The target was the Ribonuclease 3-like protein of Trifolium pratense.

Target sequence: MRSTPTFTIFAIFLITILPHGHSSSPFSTALETLQKQLGYNFTSVSLLRRAMTHASFSQENNKAFSIVGATIIESTVSFNLISKYIDISAKELNHKLSLISNVDSSCAVDGINLGLHKVVRVSSKTNSSSTAVVCGAFRSIFAAIAIDTGNPCNAGNFFLNIHGGLDLGVYAAM

Starting nanobody, numbered sequentially along the chain: EVQLVESGGGVVQPGGSLRLSCVASRIISDMGIMAWYRQTPGNQRDWLATILGLGATRYADSVKGRFTVSRDNAKNTVYLQMNSLRPEDTALYYCRDSSNDYWGQGTLVTVSS

Here is the predicted structure of the unmutated complex.
Amino acid sequence: MRSTPTFTIFAIFLITILPHGHSSSPFSTALETLQKQLGYNFTSVSLLRRAMTHASFSQENNKAFSIVGATIIESTVSFNLISKYIDISAKELNHKLSLISNVDSSCAVDGINLGLHKVVRVSSKTNSSSTAVVCGAFRSIFAAIAIDTGNPCNAGNFFLNIHGGLDLGVYAAM
Amino acid sequence: EVQLVESGGGVVQPGGSLRLSCVASRIISDMGIMAWYRQTPGNQRDWLATILGLGATRYADSVKGRFTVSRDNAKNTVYLQMNSLRPEDTALYYCRDSSNDYWGQGTLVTVSS
């Protein structure tokens, strides 16, 4: 009885064991660069990949993440403001929340400062630099961090670190 | 475990310049997001500037155009260049490792004639 040629089978298994692709893709490299910019290393990088995927690109995208991220940002900002200024009026609190939530003047500005217009993947017919696309990606980061850490408060702290301090300029003049 | 040490504070005339340094010891891998704050007696710390892991910056309106934050990751150091200083810039200046919520002990800047 002749044995099968073990060397040929071993050579085939070696070929299939070798990793698919030797270098990371430009998108994977951009995600690594973004993690350095954020100062956060994802345990599940697939969460950041989804956060950086616009609905024009894939069914698996950031649309739901952006809703969750917006909620995290508002909760963080409102809690931070009232903790600093227990007597803040509802009118002033809502005004500060509207400024932080503004797509064009706040959300997209923070996203561009992170370079998200160069990271988020979109279809060929979608402008990755539009304020709506950039803001959606920006908000989605905090959903991704919240899921990766299991802690929405931790994700809120990353927003505060990136955005900077809450400037209440005229509030103290009441 | 990180220890932050600010230096470069002192007395300067209005319109003058100072450069603050913040040296981080025992950095694990990257400094991450770093920030500068200042505090006057009886007040909370005020945010001034943030620098992200690869150098993107953001400034409070009160210092924009006058202050510049920079970093040298090889030296584990963050800088605050302060130009066109005013008497109201007199404060204790703190460096913060925002990622780990560490604070330095502060360096005093006095702007007076």
């Amino acid at each position: 009885m002749r044995s099968t040629p073990t060397f040929t089978i071993f050579a085939i298994f070696l070929i299939t064991i070798l990793p698919h692709g030797h270098s990371s893709s430009p998108f994977s490299t951009a995600l690594e660069t973004l993690q350095k910019q954020l100062g956060y290393n994802f345990t599940s990088v697939s969460l950041l990949r989804r956060a950086m995927t616009h609905a024009s690109f894939s069914q698996e995208n950031n649309k739901a993440f952006s809703i969750v991220g917006a909620t995290i940002i508002e909760s963080t900002v409102s809690f931070n403001l009232i903790s600093k200024y227990i007597d803040i009026s509802a009118k002033e609190l809502n005004h500060k929340l509207s400024l932080i939530s503004n797509v064009d003047s706040s959300c997209a500005v923070d996203g561009i400062n992170l370079g998200l217009h160069k990271v988020v993947r979109v279809s060929s017919k979608t402008n990755s630099s539009s304020t709506a696309v950039v803001c959606g990606a920006f908000r989605s980061i905090f959903a991704a961090i919240a899921i990766d850490t299991g802690n929405p408060c931790n994700a809120g702290n990353f927003f505060l670190n990136i955005h900077g301090g809450l400037d209440l300029g005229v509030y103290a003049a009441m | 475990e990180v220890q932050l040490v600010e230096s470069g504070g002192g007395v300067v005339q209005p319109g003058g310049s100072l450069r603050l340094s913040c040296v981080a010891s025992r950095i694990i891998s990257d400094m991450g997001i770093m920030a500068w704050y200042r505090q006057t007696p009886g007040n909370q710390r005020d945010w001034l500037a943030t620098i992200l892991g690869l150098g993107a910056t953001r400034y409070a309106d009160s210092v924009k155009g006058r202050f510049t934050v920079s970093r040298d990751n090889a030296k584990n150091t963050v800088y605050l260049q302060m130009n066109s200083l005013r008497p109201e810039d007199t404060a204790l200046y703190y460096c913060r490792d925002s990622s780990n919520d560490y604070w330095g002990q502060g360096t005093l800047v006095t702007v007076s004639s």

All structures and effects on binding described here were computed, and none was tested by experiment.

The first round introduced I33A and A56G into the nanobody, a pair predicted to weaken binding greatly. Ile33 in CDR1 had rested against the target's Leu38 and Asn161, and Ala56 in CDR2 against its Asn113. Both substitutions removed side-chain carbon from these contacts, and the variant could not be placed reliably on the target. Lost packing was a plausible cause, although neither change was tested alone. The starting design remained the parent.

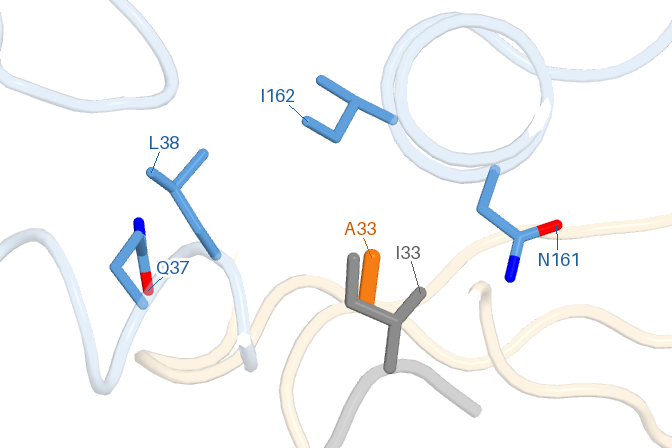
I33A beside target Gln37, Leu38, Asn161 and Ile162, with the old side chain in gray, the new in orange and target residues in blue. Here and below, any dashes link polar atoms that lie close in one sampled model; the text counts only contacts that most of the models share.

Round two combined T57H with S98A, and the modelled interface improved. Ala98 in CDR3 kept the serine's packing and backbone hydrogen bond to target Asn161, suggesting that the hydroxyl was dispensable. His57 only grazed target Asn113, giving up the backbone hydrogen bond of Thr57. Elsewhere, the binder gained hydrogen bonds from the Gly55 backbone to target Gln37 and from Arg58 to target His163, while its Asp61 no longer lay near the like-charged target Asp167. These indirect changes may have supplied the benefit, and both substitutions were carried forward.

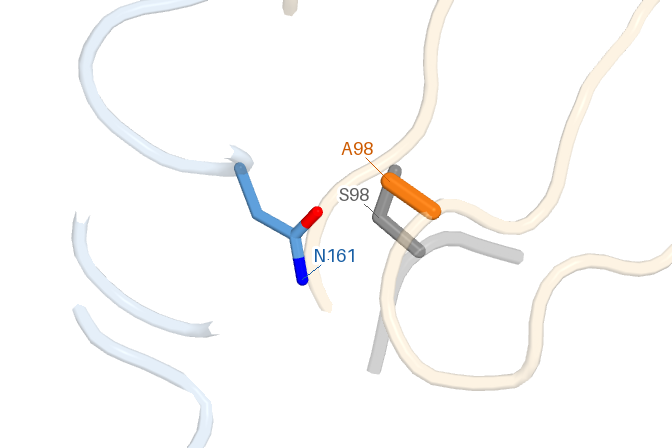
S98A next to target Asn161.

A98I and S99N, made together in round three, were computed to be highly unfavorable. Ala98 had lain against target Asn161, which Ser99 only brushed, and no dependable binding arrangement emerged once they were replaced. A branched isoleucine may have been too bulky where the binder's backbone came within hydrogen-bonding distance of the target.

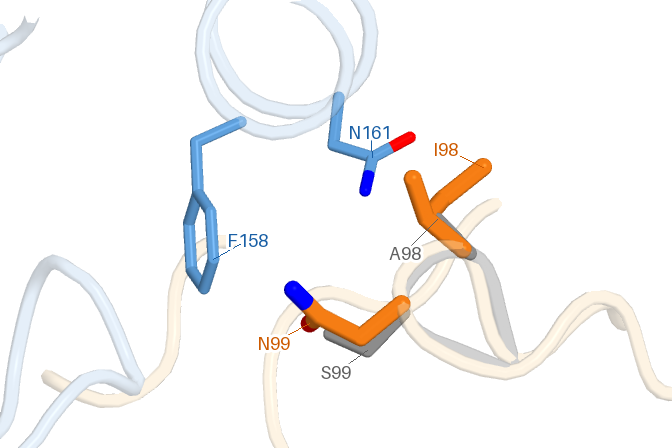
A98I and S99N superimposed on the parent's pose, near target Phe158 and Asn161.

In round four, D30N, I33V and S99T were jointly predicted to strengthen binding. Ile33 had contacted target Asn161 and Ile162 in the parent, and the shorter valine kept only Asn161. Thr99, a methyl group larger than serine, added a light touch on target Gly39 to that on Asn161. Position 30 had no persistent target contact before or after losing its charge. These small differences did not clearly explain the gain, but the variant became the parent.

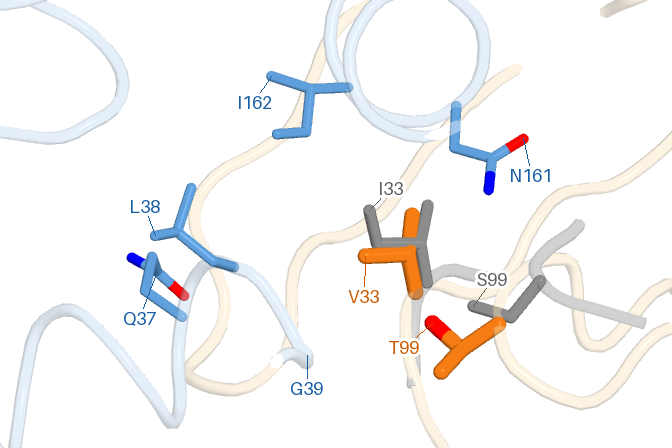
I33V and S99T with target Gln37, Leu38, Gly39, Asn161 and Ile162.

Round five placed charges in CDR2 through T50D, G53K and L54K, and the result was far inferior by the score. Gly53 and Leu54 had formed backbone hydrogen bonds to target Gln37, with the leucine also lying across Thr33, Lys36 and Gln37. Thr50 had skimmed target Asn161, Ile162 and Gly164. The variant had no convincing placement, perhaps because the lysines approached the positive target Lys36 or because the aspartate was partly shielded from water.

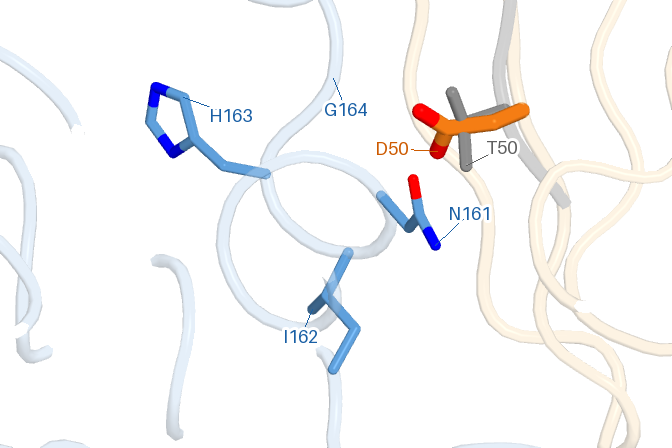
T50D overlaid on the parent's pose, with target Asn161, Ile162, His163 and Gly164.

With G55P and A56G in round six, the modelled interface deteriorated sharply. The Gly55 backbone had bonded to target Gln37 and Ala56 had leaned on target Asn113, but the new complex was too uncertain to assign contacts. Proline lacks an amide hydrogen and cannot adopt many conformations open to glycine, so it may have distorted this part of the loop.

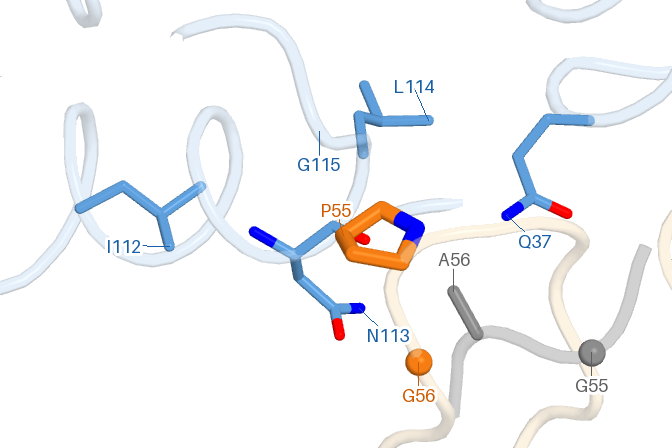
G55P and A56G on the parent's pose, near target Gln37, Asn113 and Leu114.

The seventh round paired L54F with A98R and was predicted to be very harmful. Leu54 had fitted against target Thr33, Lys36 and Gln37, and Ala98 against target Asn161. With a rigid ring at one site and a long cationic chain at the other, the nanobody found no well-defined position. Crowding at either site could have been responsible.

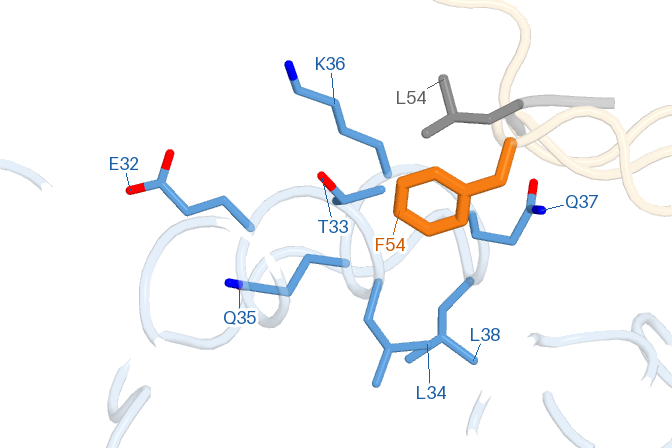
L54F laid onto the parent's pose, alongside target Glu32 through Leu38.

T50N, L54W and R58N followed in round eight and were computed to be strongly unfavorable. Arg58 had formed a salt bridge with target Asp110 and had both packed against and hydrogen-bonded to His163, a role for which asparagine lacks the charge and reach. Tryptophan also added bulk where Leu54 had met the target helix around Gln37, whereas Thr50 had offered only marginal contact. No trustworthy complex was obtained, and the separate effects remained unresolved.

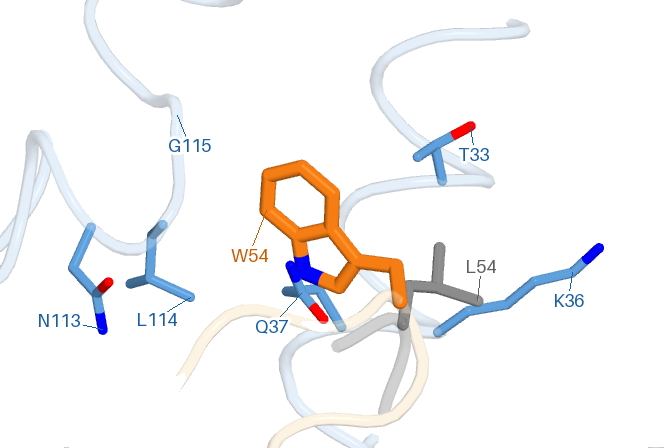
L54W on the parent's pose, with target Thr33, Lys36, Gln37 and Asn113 through Gly115.

Round nine tested L52R and L54R, which were predicted to weaken binding severely. Leu52 had nestled among target Gln37, Leu114 and Ile162, a largely nonpolar setting, while Leu54 had lain beside target Lys36. Arginine would be costly to bury at the former site and might be repelled at the latter, which could explain why no reliable binding mode was found.

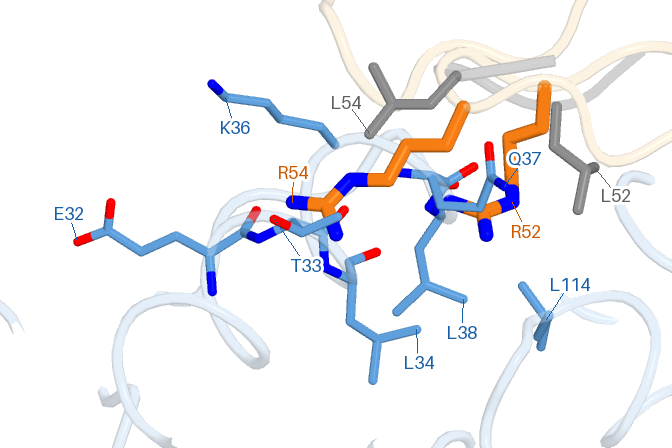
L52R and L54R superimposed on the parent's pose, near target Thr33, Lys36, Gln37 and Leu114.

The variant of round ten, carrying T50V and L54A, was much inferior to the parent by the score. Valine preserved the size of Thr50, which had only light contacts around target Ile162, but removed its hydroxyl. Alanine lacked most of the side chain that had covered target Thr33, Lys36 and Gln37. The binder's position became uncertain, with the truncated leucine a plausible but unproven cause.

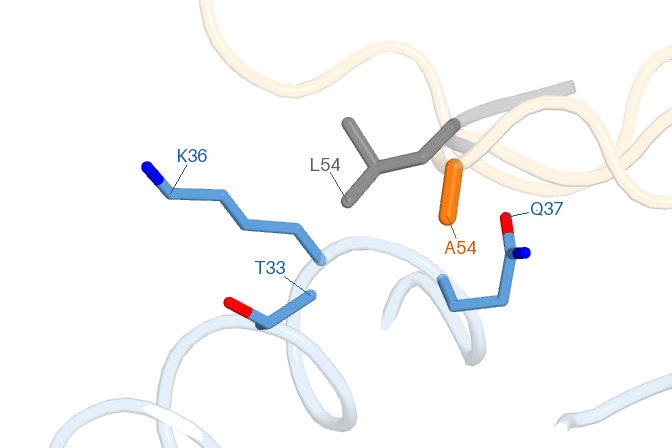
L54A overlaid on the parent's pose, facing target Thr33, Lys36 and Gln37.

Round eleven brought L54P and A98D, a combination predicted to be seriously harmful. Leu54 had used both its side chain and its backbone to engage target Gln37, and proline would alter both. Aspartate, in turn, put a charge where the methyl group of Ala98 had met target Asn161. Either change might have accounted for the lack of a credible complex.

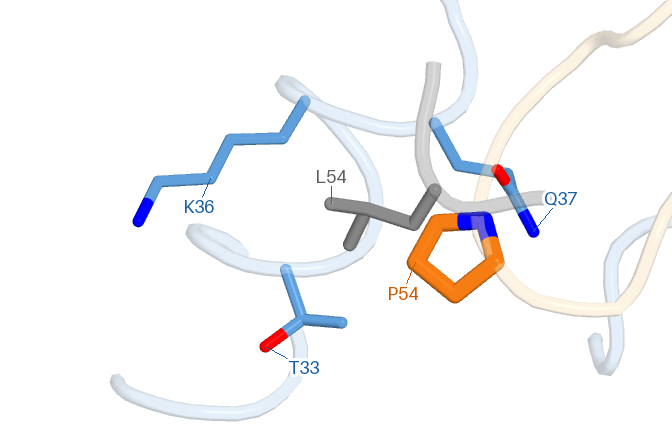
L54P on the parent's pose, beside target Thr33, Lys36 and Gln37.

When A56V and T99S were introduced in round twelve, the modelled interface deteriorated drastically. Ala56 had sat against target Asn113, while Thr99 had only just reached target Gly39 and Asn161. The variant could not be positioned with any certainty. Since earlier parents had accommodated Ser99, suspicion fell mainly on the branched valine, which may have lacked room beside Asn113.

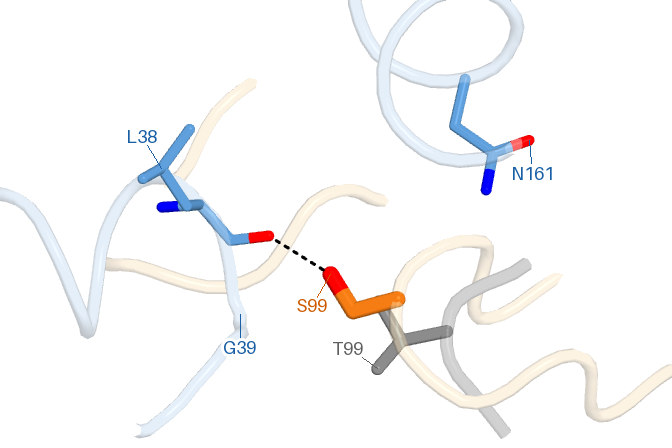
T99S with target Leu38, Gly39 and Asn161.

Round thirteen applied G53P and A56G to the parent from round four, and the pair was computed to be favorable. Pro53 packed against target Gln37 in place of the glycine's backbone hydrogen bonding, and Gly56 retained only a faint contact with target Asn113. The nanobody shifted, so that its Leu52 exchanged target Gln37 for Asn113 and its Leu54 left target Thr33 and Lys36. His57 gained a backbone hydrogen bond to target Asn113, and framework Gln44 reached target Lys84.

Both substitutions were retained. Because A56G had also appeared in the losing variants of rounds one and six, those outcomes evidently depended on its partners or background. Stiffening the loop at position 53 while freeing it at 56 may have allowed the new fit.

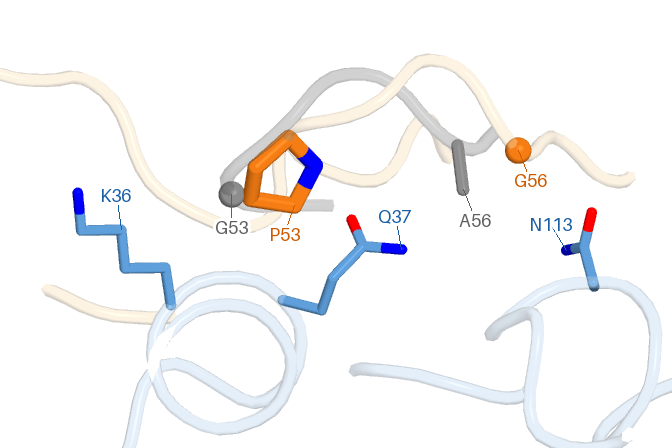
G53P and A56G near target Lys36, Gln37 and Asn113.

In round fourteen, G56F and A98L were predicted to weaken binding substantially. Phe56 made fuller contact with target Asn113, but binder Leu52 lost its packing against target Asn113, Leu114 and Ile162 and returned to Gln37. Leu98 still touched target Asn161, though without the backbone hydrogen bond. The larger side chains thus appeared to make local contact at the expense of the surrounding fit.

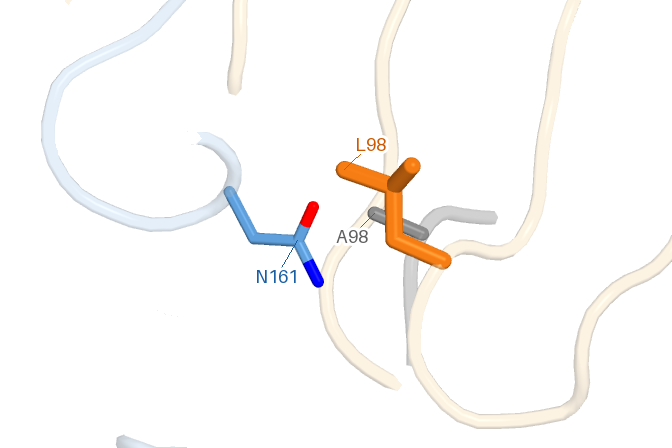
A98L beside target Asn161.

P53K and T99S, the substitutions of round fifteen, proved far inferior by the score. The packing of Pro53 against target Gln37 gave way to a glancing contact between Lys53 and the like-charged target Lys36. Ser99 merely brushed target Asn161, whereas Thr99 had rested on Gly39, and binder Gln44 parted from target Lys84. Looser packing in both loops offered a reasonable explanation.

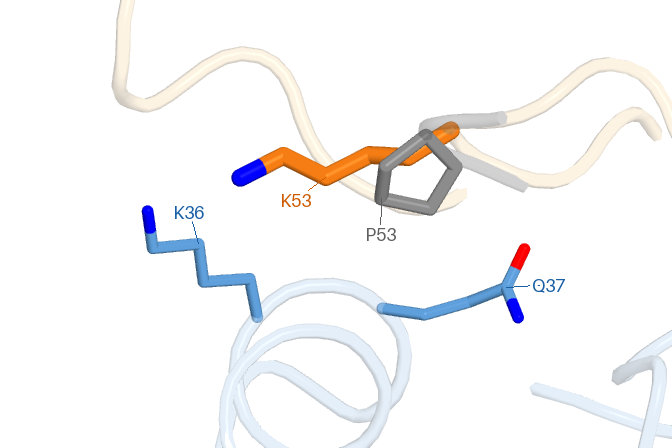
P53K with target Lys36 and Gln37.

Round sixteen joined L54I to H57G and was computed to be markedly unfavorable. The backbones of Leu54 and His57 had bonded to target Gln37 and Asn113, respectively, and the variant yielded no dependable arrangement. Isoleucine branches close to the main chain and glycine makes it more flexible, so either could have disturbed the geometry of those bonds.

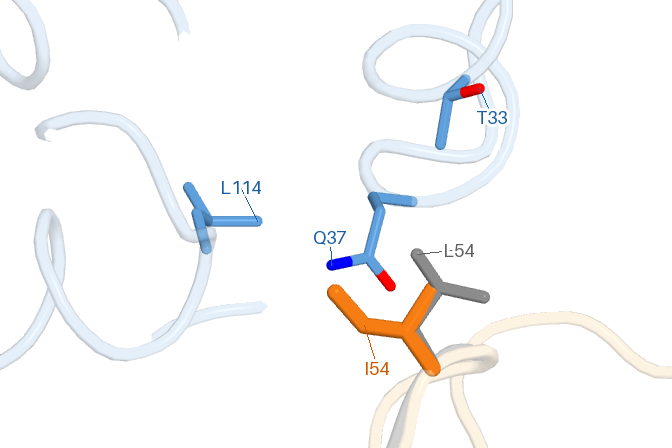
L54I laid onto the parent's pose, near target Thr33, Gln37 and Leu114.

L54I was paired with A98T in round seventeen, and the modelled interface deteriorated greatly. Ile54 kept the leucine's packing and backbone hydrogen bond to target Gln37. Thr98 stayed against target Asn161 but lost the backbone hydrogen bond made by alanine. That loss pointed toward position 98, although a subtler cost of isoleucine could not be excluded.

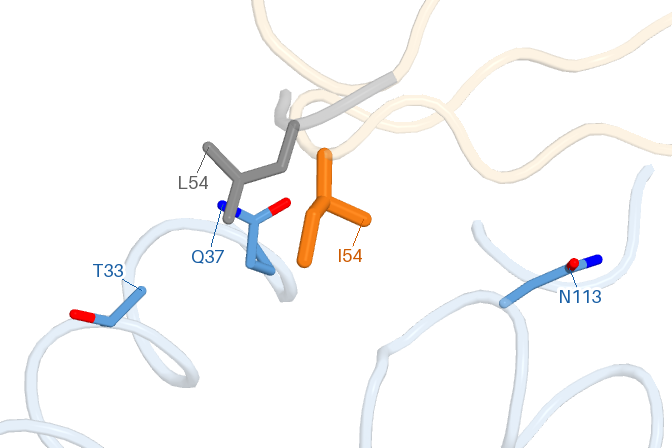
L54I with target Thr33, Gln37 and Asn113.

Round eighteen combined P53E, H57R and A98L, which together were predicted to be highly harmful. Pro53 had packed against target Gln37, while the backbones of His57 and Ala98 had bonded to target Asn113 and Asn161. The new complex was too poorly defined to interpret. Removal of the proline and enlargement of Ala98 had each accompanied earlier losses, but the contribution of arginine was unknown.

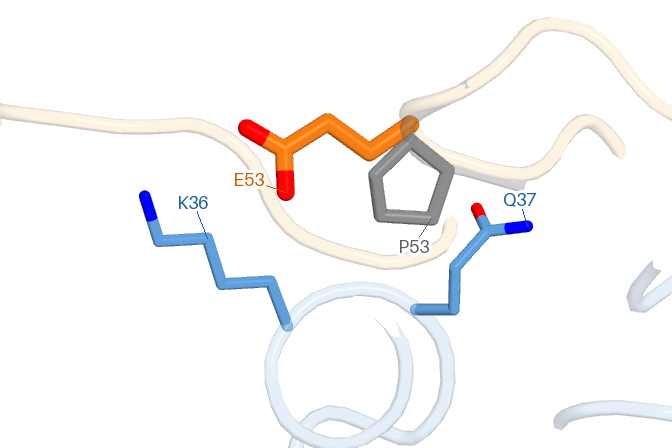
P53E overlaid on the parent's pose, next to target Lys36 and Gln37.

The best design overall was that of round thirteen, which was far superior to the start by the score and had a confidently predicted interface. It carried D30N, I33V, G53P, A56G, T57H, S98A and S99T.

Final sequence: EVQLVESGGGVVQPGGSLRLSCVASRIISNMGVMAWYRQTPGNQRDWLATILPLGGHRYADSVKGRFTVSRDNAKNTVYLQMNSLRPEDTALYYCRDATNDYWGQGTLVTVSS

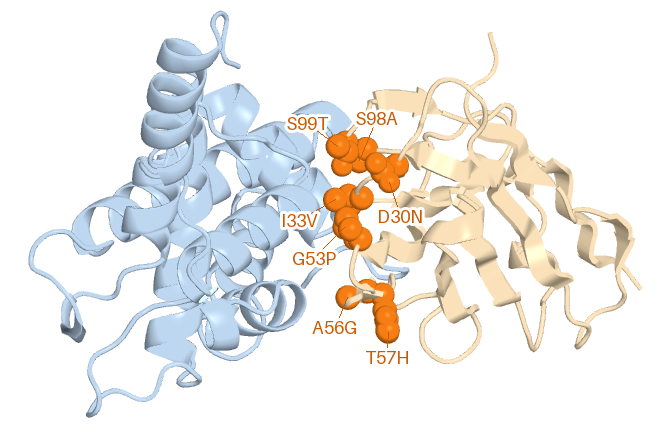
The whole final complex, with the target in pale blue, the binder in pale orange and side chains that differ from the start as orange spheres.

Taken together, the predictions favored an interface carried mainly by CDR2. Its preferred residues were a nonpolar Leu52 against target Asn113, Leu114 and Ile162, Pro53 and Leu54 against target Gln37, and a long, positive Arg58 engaging target Asp110 and His163. A minimal side chain suited position 56, next to the backbone hydrogen bond from His57 to target Asn113. In CDR3, they favored a small Ala98, whose backbone could reach target Asn161, and Thr99 beside target Gly39. The framework added Gln44 against target Lys84, Trp47 against Gly164 and Gly165, and a backbone hydrogen bond from Asp61 to target Asp167 despite their like charges.

The predictions disfavored variants that introduced charge at binder positions 52 to 54, replaced Leu54 or Arg58, put proline at 55, or enlarged position 56 or 98. Because substitutions were always made in groups, these preferences were inferred from combinations. They pointed to a binder with compact, uncharged packing residues that let its backbone approach the target's Gln37, Asn113 and Asn161, and with positive charge placed where the target's Asp110 could pair with it.